Researcher: The target is a SirA-like protein from Euryarchaeota, possibly a single domain of it: MNDFTELTCTNLMIKLKILLKKLAPGETLSFFATREQVDNTCAPFSSNGYQVVWDQEAENRYLVRIGK

The starting design is an 88-residue minibinder: MELDDLISILVEEDMRTVGLMISSREFAVRLVRRFRRRFGPLVLEEDSGGYFYVKMYYGNDLARGLEFAREVEAFARKDVRRLNPLNQ

A model of the two together, with the target as the first chain:
């Protein structure tokens, strides 16, 4: 299971852009993120043609799934 | 080893930054030493998953960002050749 909670939002943005570019249609990327990461970095990908969903697993811990 | 196993290079226009995600600490350190004088401050950051990040801010000078990206790719290809001796 991927855990990205320790990344800065900038480094997470770089990582997600790289990983999502490699994602095949129908595949999803799943990882844990903080609320700040969800709000500032993960959720905005929905404006770029990705499907982005998240569920809270614990305090300041979200399971994020991003698909094409 | 392929180039994409060693390094991924992203030219990010919204942040006006070239971002690098690197899988080798030794390579990342050499990259910073090689390019710091020409391309300004380069700082090495590490994540818990074993990746290393280097960012080059190019601001209003996209051409300089693209030059950095090209130079980094060429530098990385030399390392890939060295790590794959059967590809001589």
């Amino acid at each position: 299971m991927n855990d990205f909670t320790e990344l800065t939002c900038t480094n997470l943005m770089i990582k997600l852009k790289i990983l999502l570019k490699k994602l095949a249609p129908g595949e999803t990327l799943s990882f844990f993120a903080t609320r700040e990461q969800v709000d500032n970095t993960c959720a905005p990908f929905s404006s770029n043609g990705y499907q982005v969903v998240w569920d809270q697993e614990a305090e300041n811990r979200y399971l994020v799934r991003i698909g094409k | 080893m392929e180039l994409d196993d060693l390094i991924s290079i992203l030219v990010e226009e919204d942040m006006r930054t070239v971002g690098l995600m690197i899988s080798s600490r030794e390579f990342a350190v050499r990259l910073v030493r090689r390019f710091r004088r020409r391309f300004g401050p380069l700082v090495l950051e590490e994540d818990s998953g074993g990746y290393f990040y280097v960012k080059m801010y190019y601001g209003n000078d996209l051409a300089r960002g693209l030059e950095f990206a090209r130079e980094v790719e060429a530098f990385a290809r030399k390392d890939v050749r060295r790590l794959n001796p059967l590809n001589q």

How does it sit on the target?

Modeller: The structures and the effects on binding are all computed, not measured, and may be mistaken. The binder lays a four-stranded sheet against a mostly helical patch. Binder S8, L10 and M21 cover target I14, I18 and the neighbouring lysines. Binder E45 and K55 hydrogen-bond to target N11, with binder Y53 resting against that same asparagine. Salt bridges join binder E12 to target K17 and binder D47 to target K15.

Researcher: The first round mutates the binder at D4, a loop residue that only grazes target K22. What does D4M do?

Modeller: Computed binding is essentially unchanged, so the starting design remains the current lead. The methionine finds no lasting contact, which suggests this position lies outside the working interface. Elsewhere, binder Y53 gains a hydrogen bond to target K15.

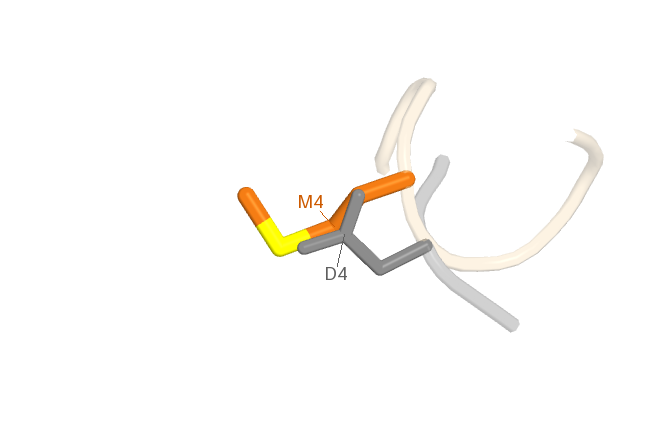
D4M, with no target residue near enough to draw; close-ups show the old side chain in gray, the new one in orange and target residues in blue. These views use one predicted model apiece and draw its polar contacts as dashes; the text follows the consensus of the predictions, so the two can differ.

Researcher: Binder E45, on the third strand, hydrogen-bonds to target N11. What about E45D?

Modeller: By the model, it is about as likely to bind, and E45 stays. Aspartate keeps the bond, so the target's amide seems to accept a carboxylate at either length. The bond from binder Y53 to target K15 appears here too.

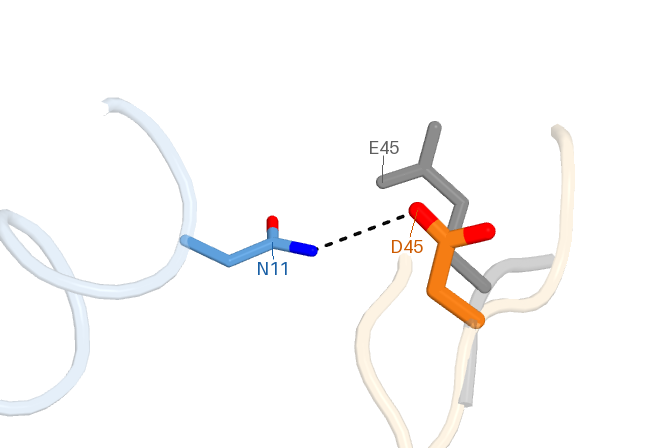
E45D beside target N11.

Researcher: E12D shortens the first-strand acid that pairs with target K17. How does it fare?

Modeller: Computed binding goes up, and this becomes the current lead. D12 keeps the salt bridge and also nestles against the lysine, so the shorter acid may make a snugger pair. Binder Y53 again bonds to target K15, though that brought no gain in the earlier rounds.

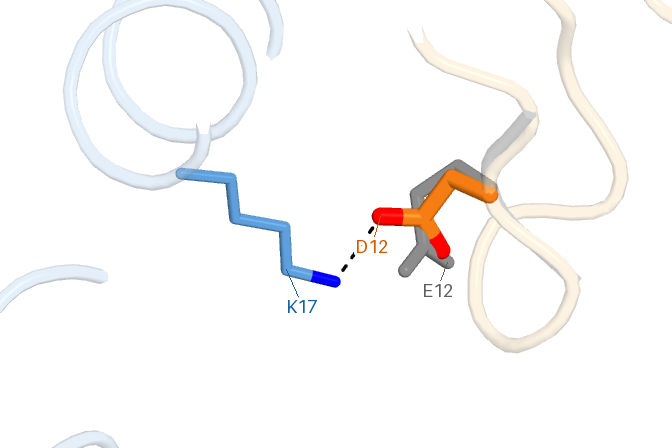
E12D beside target K17.

Researcher: And E45A, at the glutamate that bonds to target N11?

Modeller: The model makes it far less likely to bind, so it is dropped. No reliable bound arrangement emerges. Since aspartate is tolerated, the likely cause is losing the carboxylate: alanine's methyl group cannot accept a hydrogen bond.

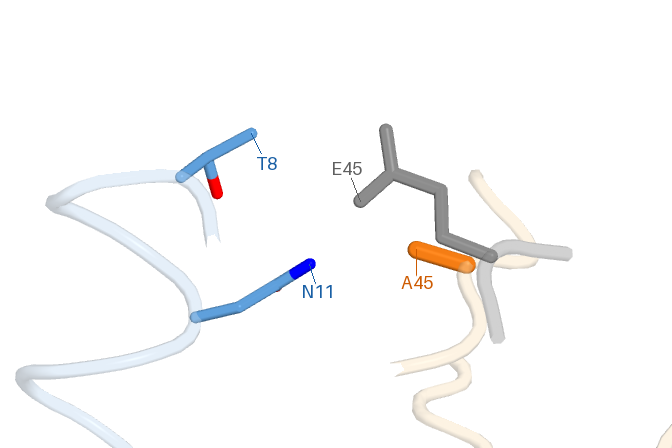
E45A overlaid on the earlier design's pose, with target T8 and N11.

Researcher: Binder D47, also on the third strand, touches target L7 and pairs with target K15. What happens with D47E?

Modeller: Computed binding rises sharply, and the current lead is now E12D/D47E. Glutamate keeps both contacts. Binder L10 now also reaches target I18, and binder Y51 settles against target K15, while binder Y53 loses its bond to that lysine. The extra methylene may let the salt bridge hold while the sheet seats more fully.

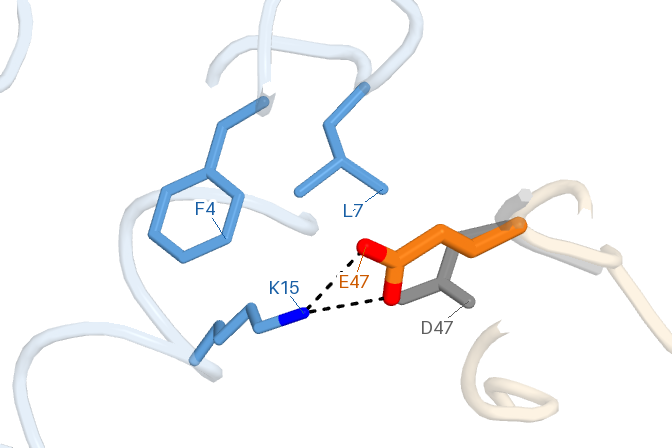
D47E among target F4, L7 and K15.

Researcher: Next door, binder loop residue S48 hydrogen-bonds to target E6. What does S48M give?

Modeller: A design less likely to bind, by the model, so serine stays. Methionine only brushes target E6, and target I14 loses its contact with binder L10 while gaining one with binder Y53. That may reflect a shift in seating, but the contacts do not settle the cause.

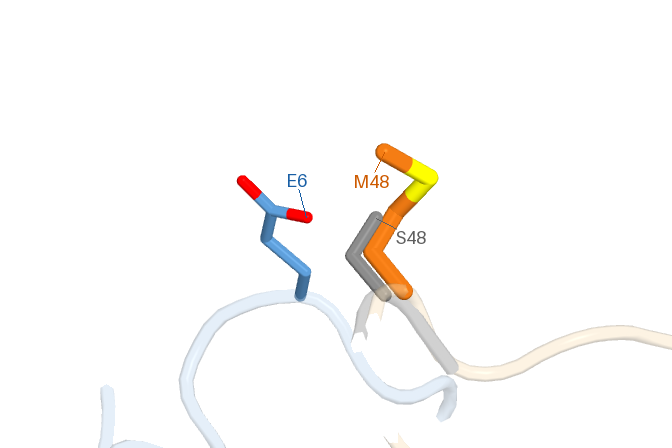
S48M beside target E6.

Researcher: E45R puts arginine in place of the acid bonded to target N11. What follows?

Modeller: Computed binding falls steeply, and the mutation is set aside. The binder cannot be placed with confidence. Arginine is long, positive and a hydrogen-bond donor, so, like alanine, it probably cannot supply what either acid offers the asparagine.

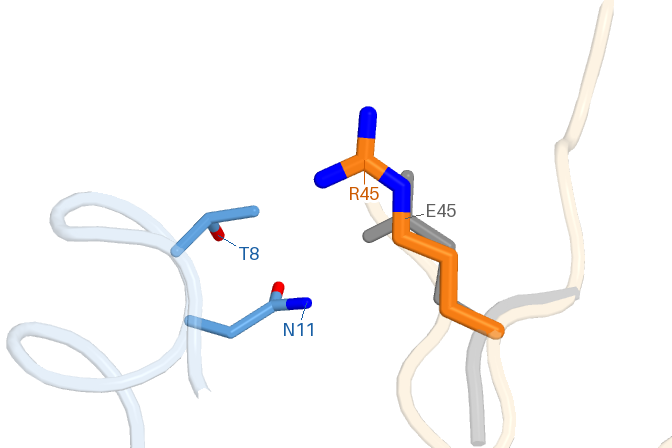
E45R overlaid on the earlier design's pose, with target T8 and N11.

Researcher: In the current lead, Y53 on the fourth strand lies against target L7 and N11. How about Y53S?

Modeller: It is much less likely to bind, by the model, and tyrosine is kept. There is no dependable pose to inspect. Serine has a hydroxyl but no ring, so it presumably leaves that stretch of the target uncovered.

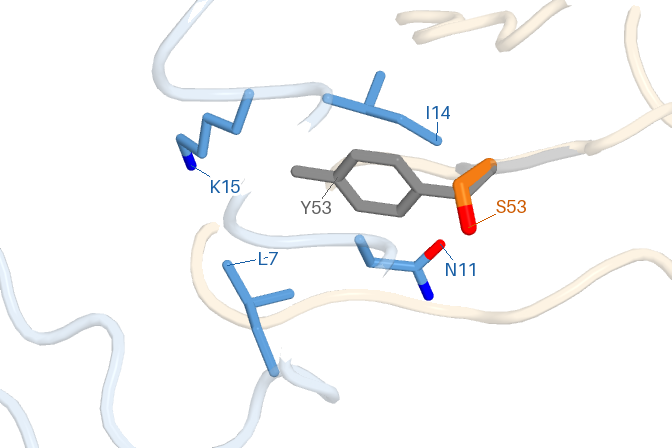
Y53S overlaid on the earlier design's pose, with target L7, N11, I14 and K15.

Researcher: Binder S8, on the first strand, sits against target I18. What is the effect of S8L?

Modeller: A large drop in computed binding, so S8 remains. The prediction yields no trustworthy complex. Leucine would ordinarily suit an isoleucine neighbour, but the sheet may run too close to the helix here to admit it.

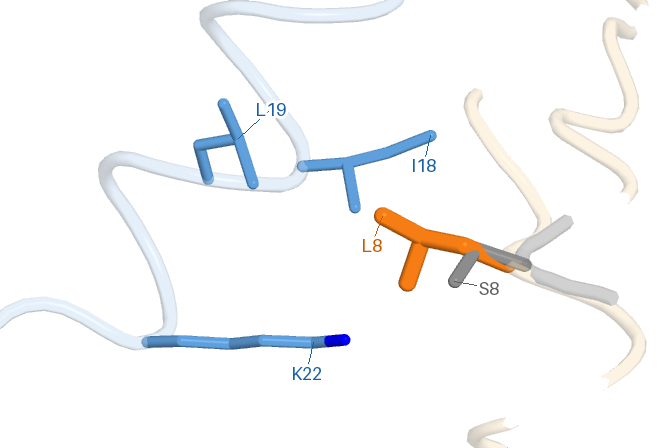
S8L overlaid on the earlier design's pose, with target I18, L19 and K22.

Researcher: On the second strand, binder M21 leans on target K15 and I18. What about M21W?

Modeller: The model rates it far less likely to bind, and methionine stays. Its placement on the target is uncertain. A flexible methionine can mould itself between lysine and isoleucine, whereas a large, rigid indole probably cannot.

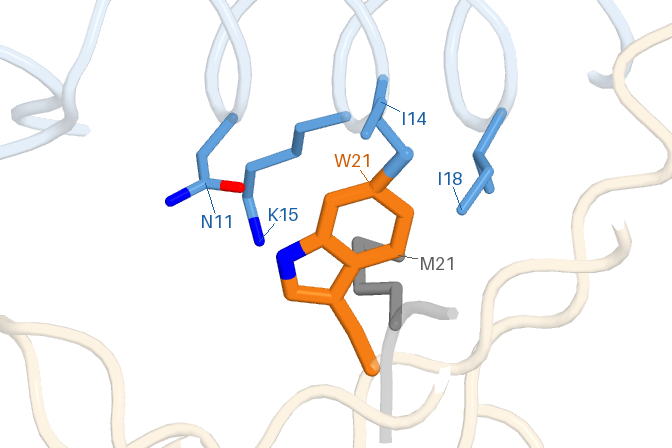
M21W among target N11, I14, K15 and I18.

Researcher: Binder L10, on the first strand, spans target I14, K17 and I18. How does L10W do?

Modeller: Computed binding goes down a long way, and the current lead stands. Tryptophan touches only target K17, abandoning both isoleucines. Binder M15 picks up target T10, but binder D14 loses its salt bridge to target K17 and binder Y51 leaves target K15. The ring seems too bulky to sit where leucine does.

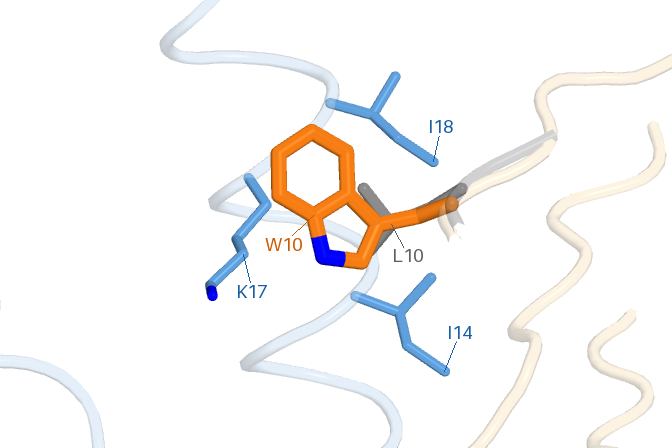
L10W with target I14, K17 and I18.

Researcher: Y53T returns to the tyrosine covering target L7 and N11. What does threonine do there?

Modeller: Binding becomes much less likely, by the model, so Y53 is retained. No convincing pose is found. With serine and threonine behaving alike, the ring's reach and surface appear to matter more than simply having a hydroxyl.

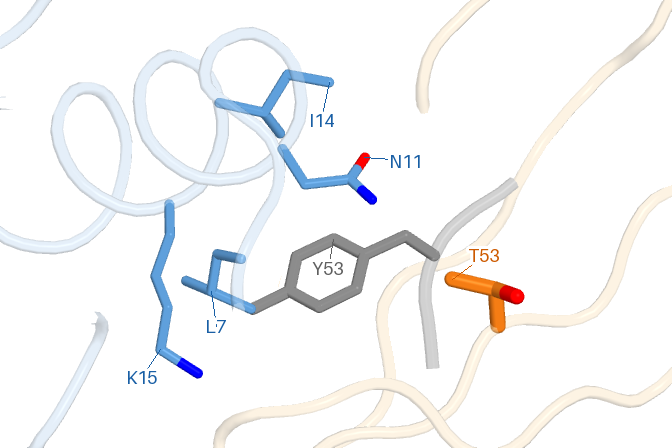
Y53T with target L7, N11, I14 and K15.

Researcher: And L10V, at the leucine touching target I14, K17 and I18?

Modeller: Computed binding goes down, and leucine stays. Valine holds target K17 and I18 but misses target I14, which binder Y53 now touches. Binder D14 loses its salt bridge to target K17, and binder M15 comes off target M13. Valine looks too short and tryptophan too large, with leucine fitting between them.

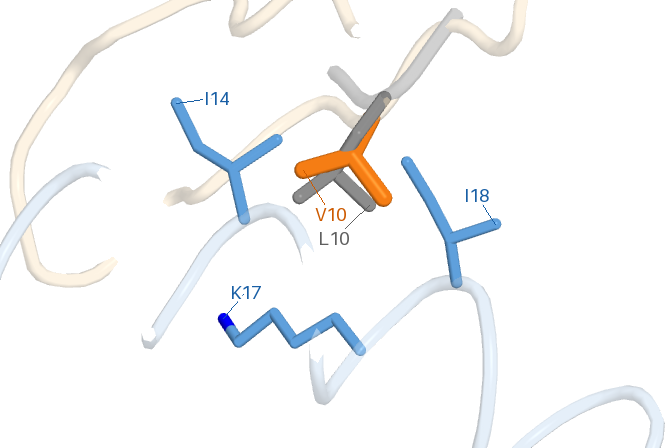
L10V with target I14, K17 and I18.

Researcher: Binder T17, on the second strand, has no consistent contact with the target. What comes of T17L?

Modeller: By the model, it is more likely to bind, making E12D/T17L/D47E the current lead. The leucine reaches target I14. Replacing a short polar side chain with a longer nonpolar one probably buries more of that isoleucine, and no other contact is given up.

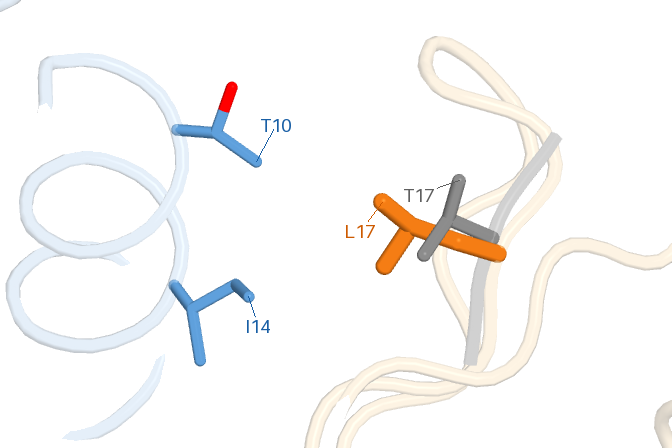
T17L near target T10 and I14.

Researcher: Binder E47 rests on target L7 and forms a salt bridge with target K15. What does E47H change?

Modeller: It lowers computed binding and is not carried forward. Histidine still touches target L7 and adds a hydrogen bond to target N11, but target K15 loses both the salt bridge and its contact with binder Y51. A mostly neutral ring is apparently a poor substitute for the charge.

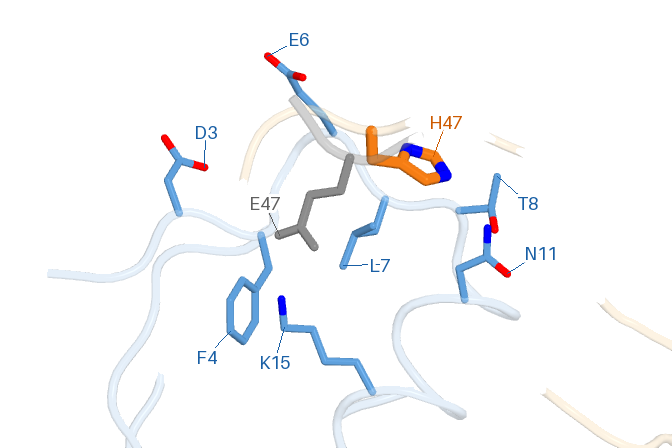
E47H with nearby target residues, including L7, N11 and K15.

Researcher: M21Y replaces the methionine lying on target K15 and I18. How does that compare?

Modeller: The variant is less likely to bind, by the model, so M21 stays. Tyrosine keeps both contacts and even hydrogen-bonds to target K15, yet binder Y51 loses touch with that lysine. Taken with tryptophan, this suggests that aromatic bulk fits here less well than a slim, flexible chain.

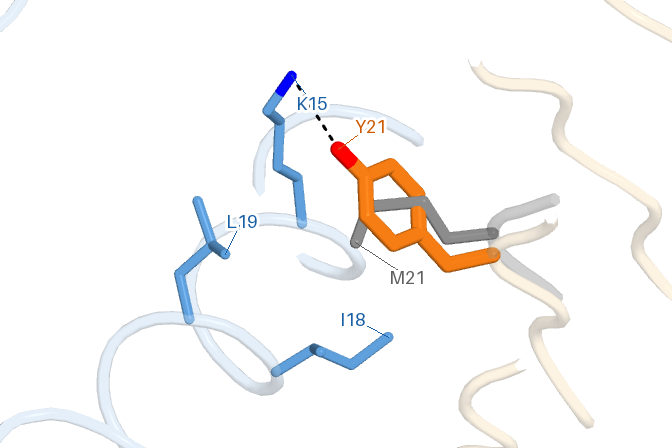
M21Y with target K15, I18 and L19.

Researcher: E47D restores the starting residue where glutamate meets target L7 and K15, now with T17L present. What is the result?

Modeller: Computed binding declines, and glutamate is kept. Aspartate preserves both contacts, binder S8 gains a hydrogen bond to target K22, and binder Y53 touches and bonds to target K15. Binder Y51, however, leaves that lysine again. Glutamate's reach seems to support a better arrangement, which the added contacts do not make up for.

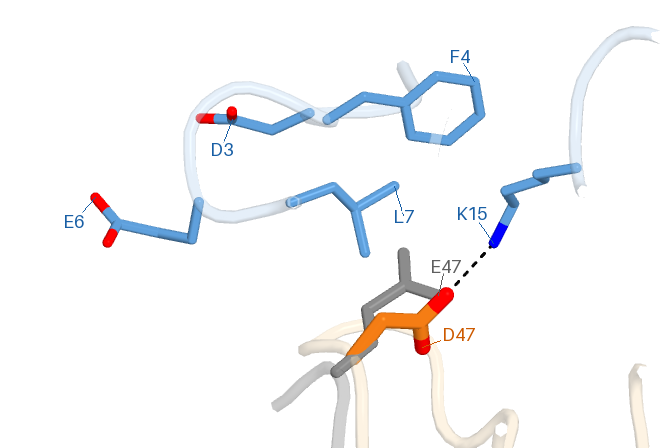
E47D with target D3, F4, E6, L7 and K15.

Researcher: In the current lead, S48 is linked to target E6 by a backbone hydrogen bond. What about S48H?

Modeller: Computed binding holds about level, so the current lead is unchanged. Histidine makes only glancing contact with target E6, which suggests the hydrogen bond is dispensable.

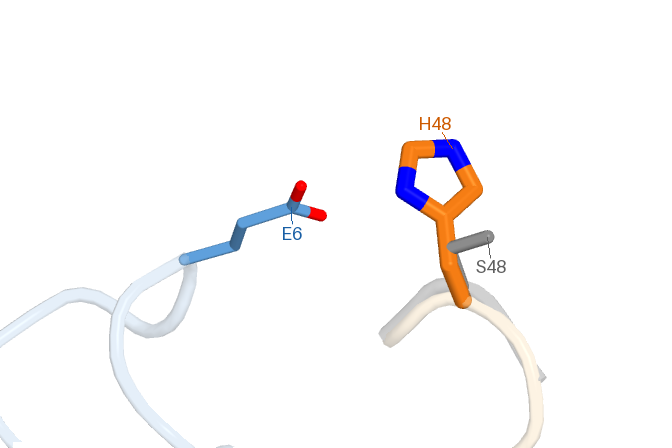
S48H beside target E6.

Researcher: And S48P, at that same serine with its backbone bond to target E6?

Modeller: The model finds it about equally likely to bind, and serine stays. Proline rests against target E6 without the bond. Since histidine and proline both manage without it, losing that bond is unlikely to explain the methionine result by itself.

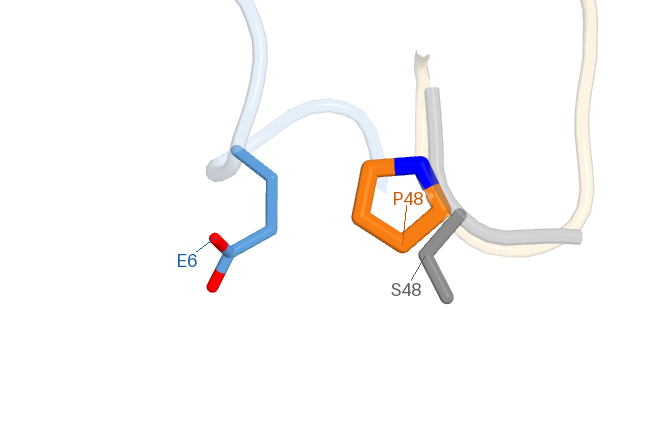
S48P beside target E6.

Researcher: Which design comes out best overall?

Modeller: E12D/T17L/D47E, which by the model is far more likely to bind than the start and has a confidently predicted interface. Its sequence is: MELDDLISILVDEDMRLVGLMISSREFAVRLVRRFRRRFGPLVLEEESGGYFYVKMYYGNDLARGLEFAREVEAFARKDVRRLNPLNQ

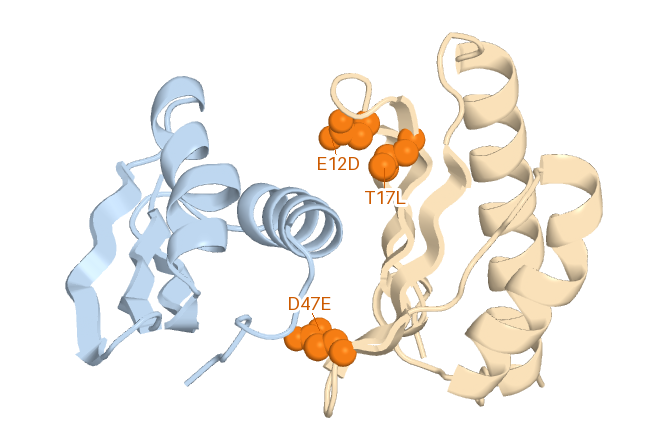
The whole final complex, with the target pale blue, the binder pale orange and the E12D/T17L/D47E side chains as orange spheres.

Researcher: What does this target want from a binder?

Modeller: The predictions favor well-fitted nonpolar side chains over target I14 and I18: leucine at binder positions 10 and 17, flexible methionine at 21, and a small residue such as serine at 8. Around target N11, they favor an acid of either length at binder 45 and the tyrosine ring at binder 53. The target's lysines are best met by acids of particular lengths, aspartate at binder 12 for target K17 and glutamate at binder 47 for target K15. Binder D14, M15, Y51 and K55 also make contacts, though no mutation tests them.

The changes to avoid in the binder, as predicted, are aromatic bulk at 10 or 21, leucine at 8, shorter side chains at 10, 47 or 53, and removal of the acid at 45 or 47. Binder loop positions 4 and 48 offer no gain among the variants tried, and methionine at 48 lowers computed binding.